The binder covers a mostly helical face of a bacterial DsrE/DsrF/DsrH-like protein, where exposed hydrophobic side chains lie among threonines and charged residues. It is a 75-residue minibinder that meets this surface with its N-terminal loop and its first and third helices.

Target sequence: MKKVALFVFNDDPMCFTHVLLNTLDMHERGYNVQVVLEGEATKLLPGLENEKTATYEMWRKVIDQKLVAGVCRACSKQMGTQASAQKQGLGLLDDMSGHPSFAGFRDQDYEILVF

Starting binder: GSSSFEMDREEFLRYDMQVMIAFMQYRLNRIPGPDSEAEREQLRRLARQLEKVDSLEAAEELYERMFRLWRRVMA

Predicted structure:
Amino acid sequence: MKKVALFVFNDDPMCFTHVLLNTLDMHERGYNVQVVLEGEATKLLPGLENEKTATYEMWRKVIDQKLVAGVCRACSKQMGTQASAQKQGLGLLDDMSGHPSFAGFRDQDYEILVF
Amino acid sequence: GSSSFEMDREEFLRYDMQVMIAFMQYRLNRIPGPDSEAEREQLRRLARQLEKVDSLEAAEELYERMFRLWRRVMA
């Protein structure tokens, strides 16, 4: 089984659309896929609460299928979006001084893709 | 800004329609033959109309029509 972790740093919504599309495509192909929201991408979180949009529906599909590993604790706090992450039921990742670790995912055999 | 990715309302509707086009194209390309032809043609027409949208009112009208197709395709 191929394991892929998509670390999203970019806060561009169109880039995020490609993250969502690839996540669902890889999942449908039998990959173990996990999304990690990092850096400025944590600013996307409030907009992802906007129900009754296609963006929201695709984001919920990703969450509900357990394809989101979590959100960087330190970055979401700094960007002021941590409450939005928690409201959406997303875990906060902090195993490397408040940030999720690439090496932690690599130790579990994930390939890392960075957006 | 707005509650939608720091975009104004028209900018967000355009963005979300691009999302709808991308995911519907992906889904419809996996349904071969005539069973999806009507939806593919409707999507092409709506996508062409999006290129011509030049106001918030036009974007809102198109969004409603595109979202009805979205519900059929992505159901």
């Amino acid at each position: 089984m191929k394991k892929v972790a998509l670390f999203v740093f970019n806060d561009d919504p169109m880039c995020f659309t490609h993250v969502l599309l690839n996540t669902l495509d890889m999942h449908e192909r039998g990959y173990n896929v996990q999304v990690v929201l990092e850096g400025e991408a944590t600013k996307l979180l409030p907009g992802l609460e906007n129900e009754k949009t296609a963006t929201y529906e695709m984001w919920r599909k990703v969450i509900d299928q357990k394809l989101v590993a979590g959100v960087c604790r330190a970055c979401s706090k700094q960007m002021g979006t941590q409450a939005s992450a928690q409201k959406q039921g997303l875990g906060l990742l902090d195993d490397m001084s408040g940030h999720p670790s690439f090496a932690g995912f690599r130790d579990q055999d994930y390939e890392i893709l960075v957006f | 800004g707005s509650s939608s990715f720091e975009m104004d309302r028209e900018e967000f509707l355009r963005y979300d329609m691009q999302v709808m086009i991308a995911f519907m194209q992906y889904r419809l390309n996996r349904i071969p033959g005539p069973d999806s032809e009507a939806e593919r043609e409707q999507l092409r027409r709506l996508a062409r109309q999006l290129e011509k949208v030049d106001s918030l009112e036009a974007a809102e009208e198109l969004y409603e029509r595109m979202f009805r197709l979205w519900r059929r395709v992505m159901a």

All structures here are computer models, and every binding outcome is predicted from them rather than measured. Each variant is compared with the baseline, the best design up to that point. Mutated positions always belong to the binder.

## Variant 1

Mutating Y to L at position 15, M to F at 20 and Y to F at 26 makes the design far less likely to bind, by the model. In the baseline, these first-helix residues reach target P13, M14 and T17 (position 15), A54 (20), and L21, D25 and E28 (26). Both tyrosines make hydrogen bonds their replacements cannot, but the variant has no reliable placement, so the cause stays open.

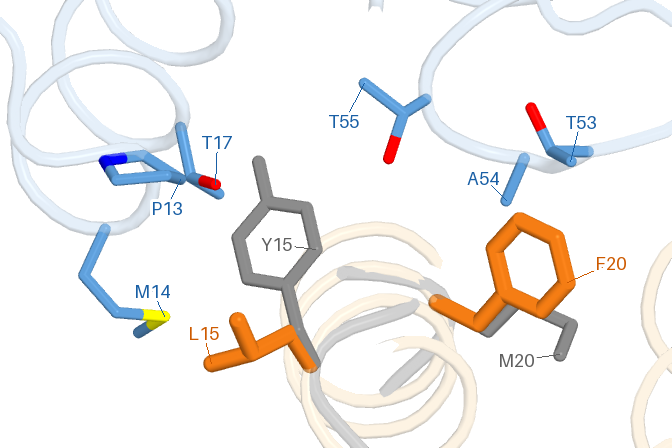
Y to L at position 15 and M to F at 20, overlaid on the baseline pose near P13, M14, T17 and A54, with old side chains gray, new ones orange and target residues blue. Each close-up shows one of several predicted models, with close polar atoms joined by dashes; only those that persist from model to model count as bonds in the text.

## Variant 2

With Y to W at position 26 and W to F at 70, the design is predicted to bind more tightly. Binder W26 gives up tyrosine's hydrogen bond to target E28, keeps one to D25, and spreads its larger ring from L21 to L24 and E28. On the third helix, F70 still covers target A54, E57 and M58, without the hydrogen bond to E57. Broader packing may outweigh the lost bonds. Both mutations enter the baseline.

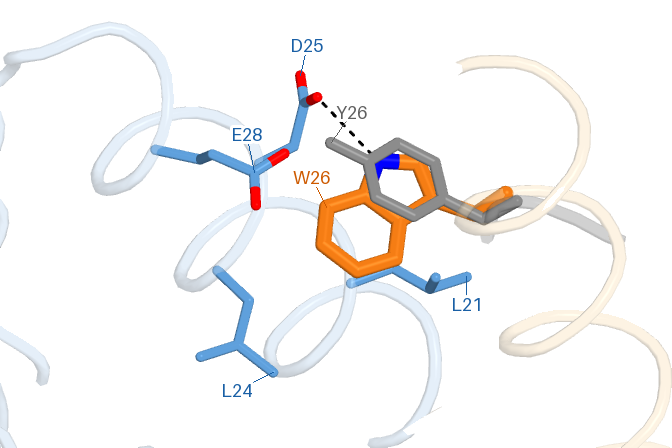
Y to W at position 26, with target L21, L24, D25 and E28.

## Variant 3

Y to F at position 15 and F to L at 67 give a much poorer predicted binder. Binder F15 stays against target P13 and M14 but cannot hydrogen-bond to T17 or the P13 backbone. On the third helix, L67 loses the ring's hold on target T53, A54 and E57. The binder's N-terminal loop also slips from P13.

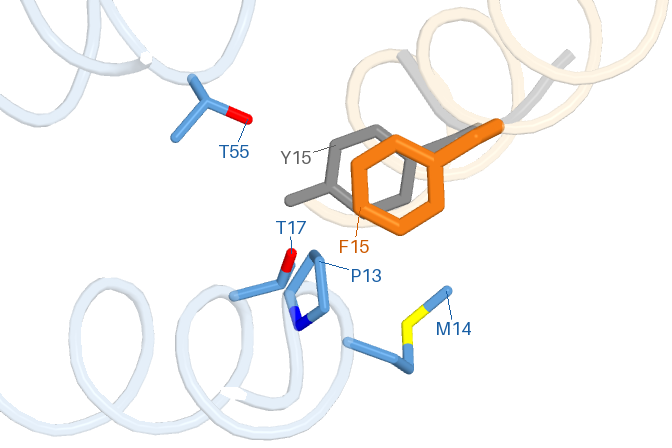
Y to F at position 15, with target P13, M14, T17 and T55.

## Variant 4

After F to L at position 23 and F to Y at 67, predicted binding is far weaker. Binder F23 normally lies among target L20, L21, L24 and M58. Leucine may underfill that hydrophobic patch, or the added hydroxyl at 67 may fit poorly, but the model gives no dependable complex to check.

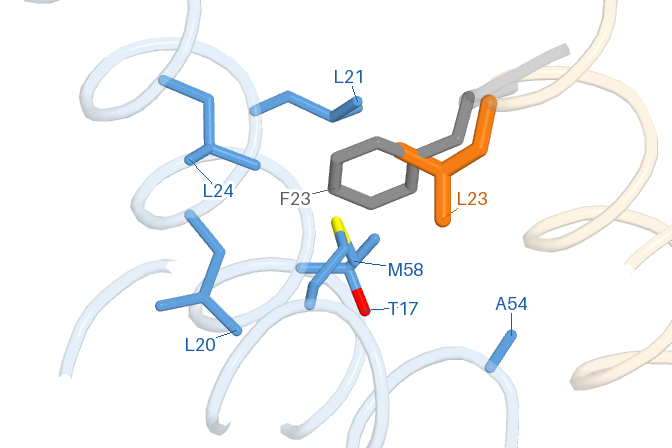
F to L at position 23, near target L20, L21, L24 and M58.

## Variant 5

The combination of M to V at position 7, A to V at 22 and R to I at 27 is much less likely to bind, by the model. Binder V22 gains contact with target L21, but the short V7 no longer reaches P13, and I27 cannot keep arginine's salt bridge to E28. Those losses plausibly outweigh the gain.

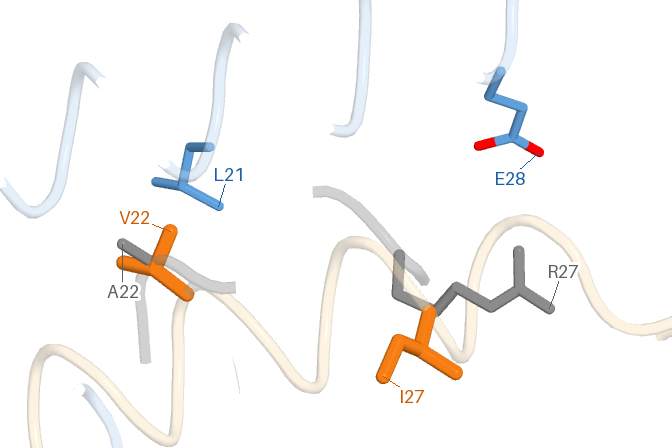
A to V at position 22 and R to I at 27, with target L21 and E28.

## Variant 6

Changing F to V at position 5 and R to N at 30 weakens predicted binding sharply. Binder F5 nestles among target P13, L44, G47, L48 and T55, while R30 forms salt bridges with D25 and E28. Neither replacement holds any steady contact, suggesting that both ends of the interface lose an anchor.

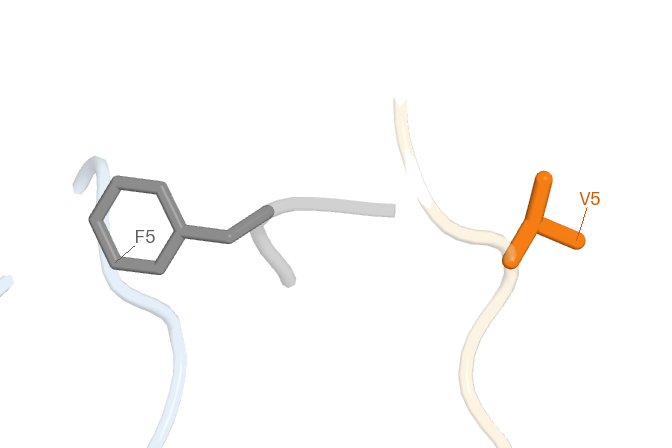
F to V at position 5, with the baseline overlaid on the new pose and no target residue near enough to show.

## Variant 7

S to P at position 4, Y to F at 15 and A to L at 22 yield a better predicted binder. Where serine only grazes the surface, binder P4 rests against target D11, P13, K43 and L44. Binder L22 reaches target H18 and L21, which alanine is too short to cover. F15 again keeps its packing without hydrogen bonds, so the hydroxyl appears dispensable, casting suspicion on L67 in variant 3. All three mutations join the baseline, their individual shares unknown.

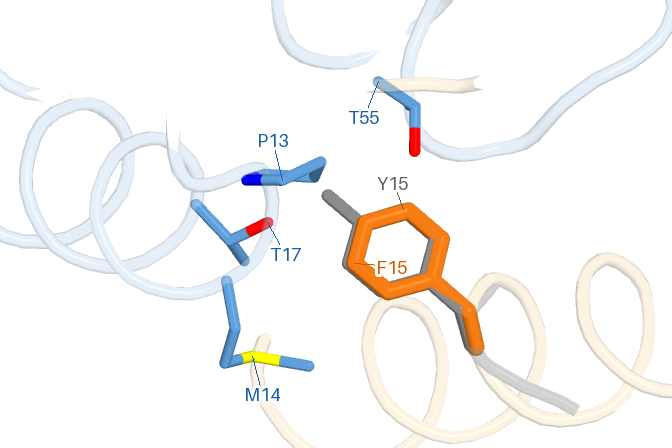
Y to F at position 15, beside target P13, M14, T17 and T55.

## Variant 8

With F to A at position 23, Y to S at 63 and R to H at 71, the design is predicted to bind more weakly. Binder A23 retains target M58 but leaves L20 and L21, and S63 loses tyrosine's hydrogen bond to the K52 backbone. A new bond from binder H71 to target E57 apparently cannot compensate.

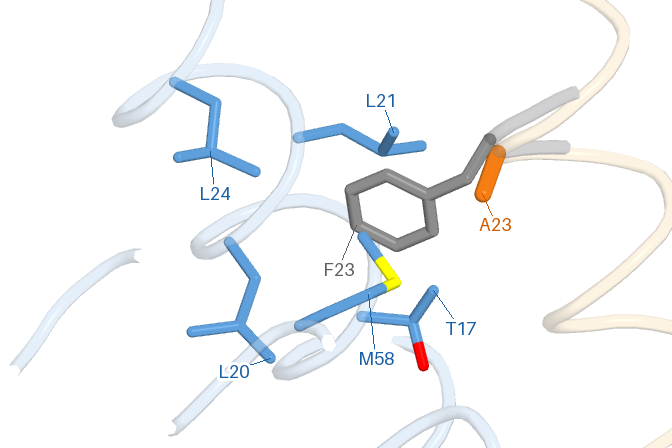
F to A at position 23, with target L20, L21 and M58.

## Variant 9

S to A at position 36 and R to H at 71 leave predicted binding about the same. Loop position 36 has no lasting target contact either way, while H71 again hydrogen-bonds to target E57, which arginine only brushes. The loss in variant 8 therefore probably comes from position 23 or 63. The baseline stands.

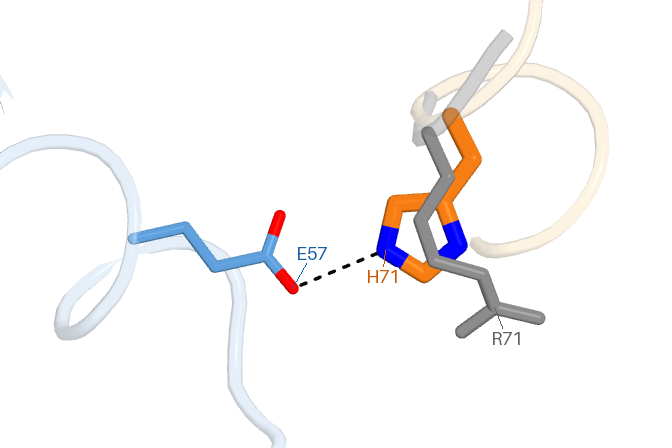
R to H at position 71, with target E57.

## Variant 10

Mutating D to E at position 16, W to Y at 26 and F to I at 67 lowers the modelled likelihood of binding. Binder E16 keeps aspartate's hydrogen bonds to target A54 and T55 but packs less closely. Y26 regains its bond to target E28 while giving up L24, and I67 loses the stretch from K52 to E57. Preserved hydrogen bonds seem unable to offset reduced packing.

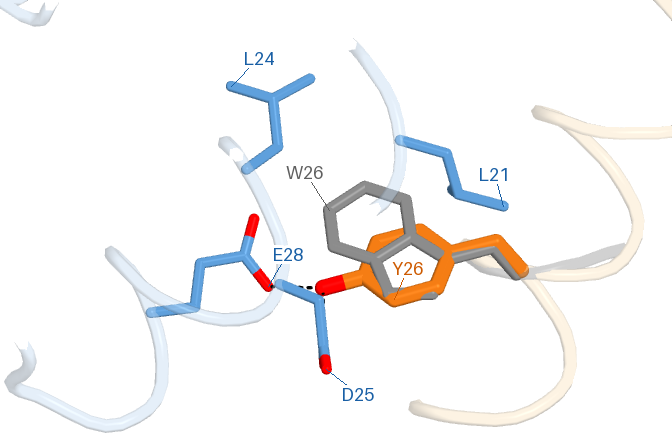
W to Y at position 26, with target L21, L24, D25 and E28.

## Variant 11

D to N at position 16, M to I at 20 and R to Q at 27 make a poorer predicted binder. Binder I20 still touches target A54, but Q27 drops the salt bridge to E28. N16 loses the hydrogen bonds to the target's A54 and T55 backbone and T55 hydroxyl. These groups start a helix, where exposed backbone NH groups typically favor a carboxylate over a neutral amide.

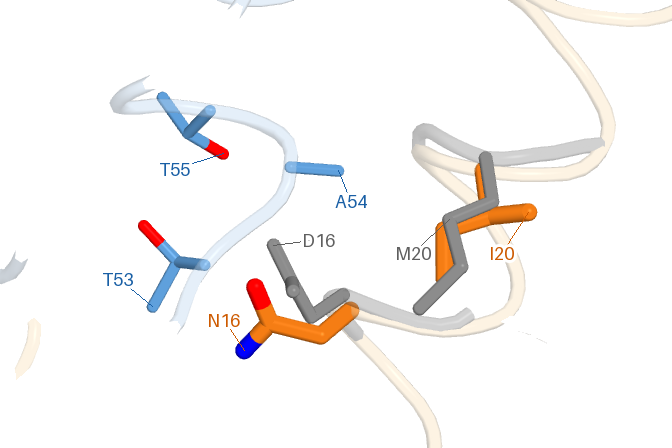
D to N at position 16 and M to I at 20, with target T53, A54 and T55.

## Variant 12

The model finds binding far less likely after D to M at position 16 and R to K at 71. Methionine cannot reproduce aspartate's hydrogen bonds and turns up beside target F9 and C75, while binder K71 leaves the E57 area for N10 and D11. These distant partners suggest a displaced binder.

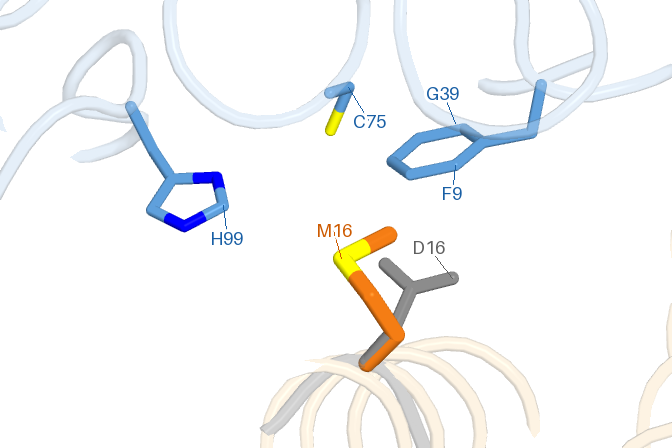
D to M at position 16, with the baseline overlaid on the new pose near target F9, G39, C75 and H99.

## Variant 13

Combining D to M at position 16, F to L at 23 and R to H at 30 gives much weaker predicted binding. The mutations remove the carboxylate facing target T55, the ring against L20, L21 and M58, and the arginine paired with D25 and E28. Any could matter, and no trustworthy pose emerges to separate them.

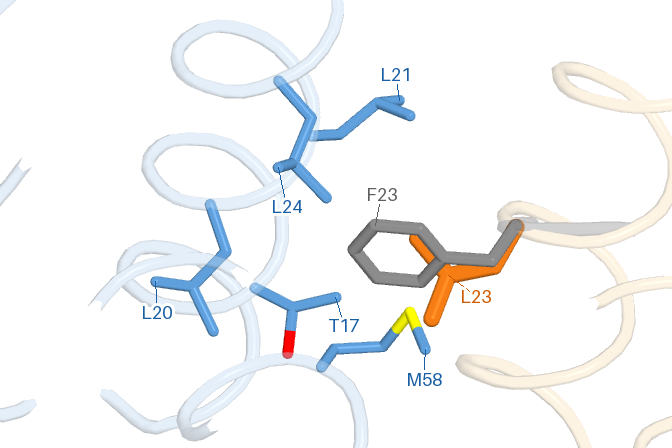
F to L at position 23, overlaid on the baseline pose near target L20, L21 and M58.

## Variant 14

F to Y at position 15, Q to M at 18 and Y to T at 63 produce a design predicted to bind more weakly. Binder Y15 hydrogen-bonds to target P13, T17 and T55, and M18 skims M14 just as glutamine does. T63 loses the bond to the target's K52 backbone, and binder D16 loosens its grip. As in variant 8, shortening position 63 may be costly.

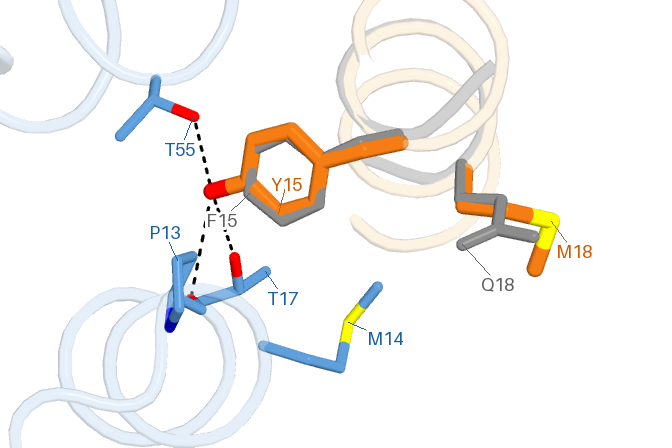
F to Y at position 15 and Q to M at 18, with target P13, M14, T17 and T55.

## Variant 15

With W to H at position 26, F to L at 70 and R to Q at 71, the design is a far poorer predicted binder. Binder H26 covers only target L21 and D25, L70 keeps only A54, and Q71 remains marginal at E57. Binder L22 also comes away. The smaller side chains probably leave too much surface uncovered.

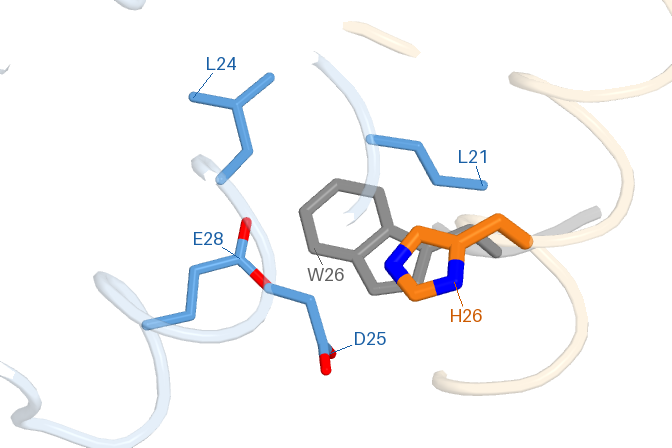
W to H at position 26, with target L21, L24, D25 and E28.

## Variant 16

Predicted binding is essentially unchanged by D to S at position 8 and N to G at 29. Neither position engages the target steadily, before or after, which likely explains the tolerance. The baseline is kept.

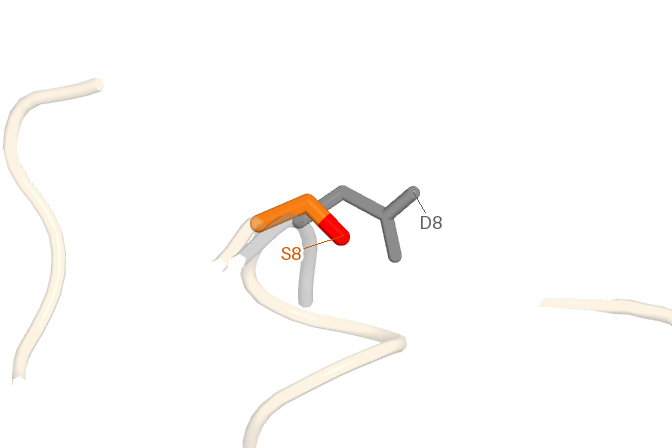
D to S at position 8, with no target residue within drawing range.

## Variant 17

F to M at position 23, W to Y at 26 and F to Q at 70 leave the design much less likely to bind, by the model. Binder M23 shifts from target L20 and L21 toward A54 and E57, Y26 loses L24, and polar Q70 hardly reaches the surface. Binder D16 also loses its bonds to target T55, so reduced aromatic packing may unsettle neighboring contacts.

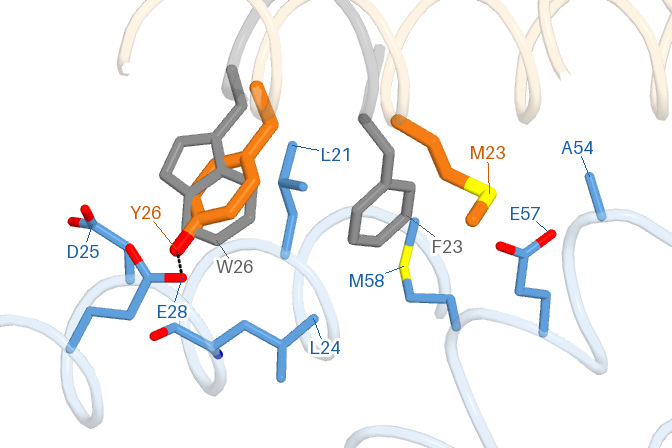
W to Y at position 26 and F to M at 23, with target L21, L24, E28, A54 and M58.

## What this target wants

The best design is variant 7, a better predicted binder than the start, with a confidently modelled interface. It carries P4, F15, L22, W26 and F70.

Final binder: GSSPFEMDREEFLRFDMQVMILFMQWRLNRIPGPDSEAEREQLRRLARQLEKVDSLEAAEELYERMFRLFRRVMA

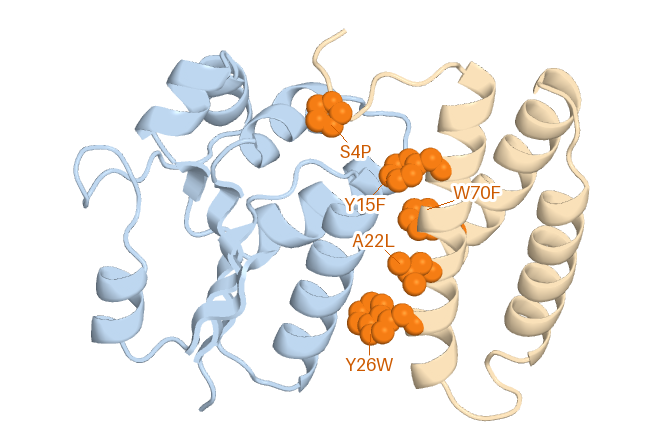
The final complex, with the target pale blue, the binder pale orange and side chains that differ from the start as orange spheres.

Most mutations are tested in groups, so these preferences are inferences. The predictions favor broad aromatic packing: binder F5 by target L44 and L48, F23 over L20, L21 and M58, W26 across L21 and L24, and F67 and F70 along the surface around A54 and E57. Binder P4, M7, F15 and L22 extend this nonpolar cover.

The favored polar anchors are binder D16 at target A54 and T55, Y63 at the K52 backbone, and R27 and R30 facing the acidic D25 and E28 patch. Binder positions 8, 29, 36 and 71 tolerate some change.

The predictions argue against replacing the aromatic anchors with small or aliphatic residues, altering D16, neutralizing R27 or R30, and trading away packing for an extra hydrogen bond.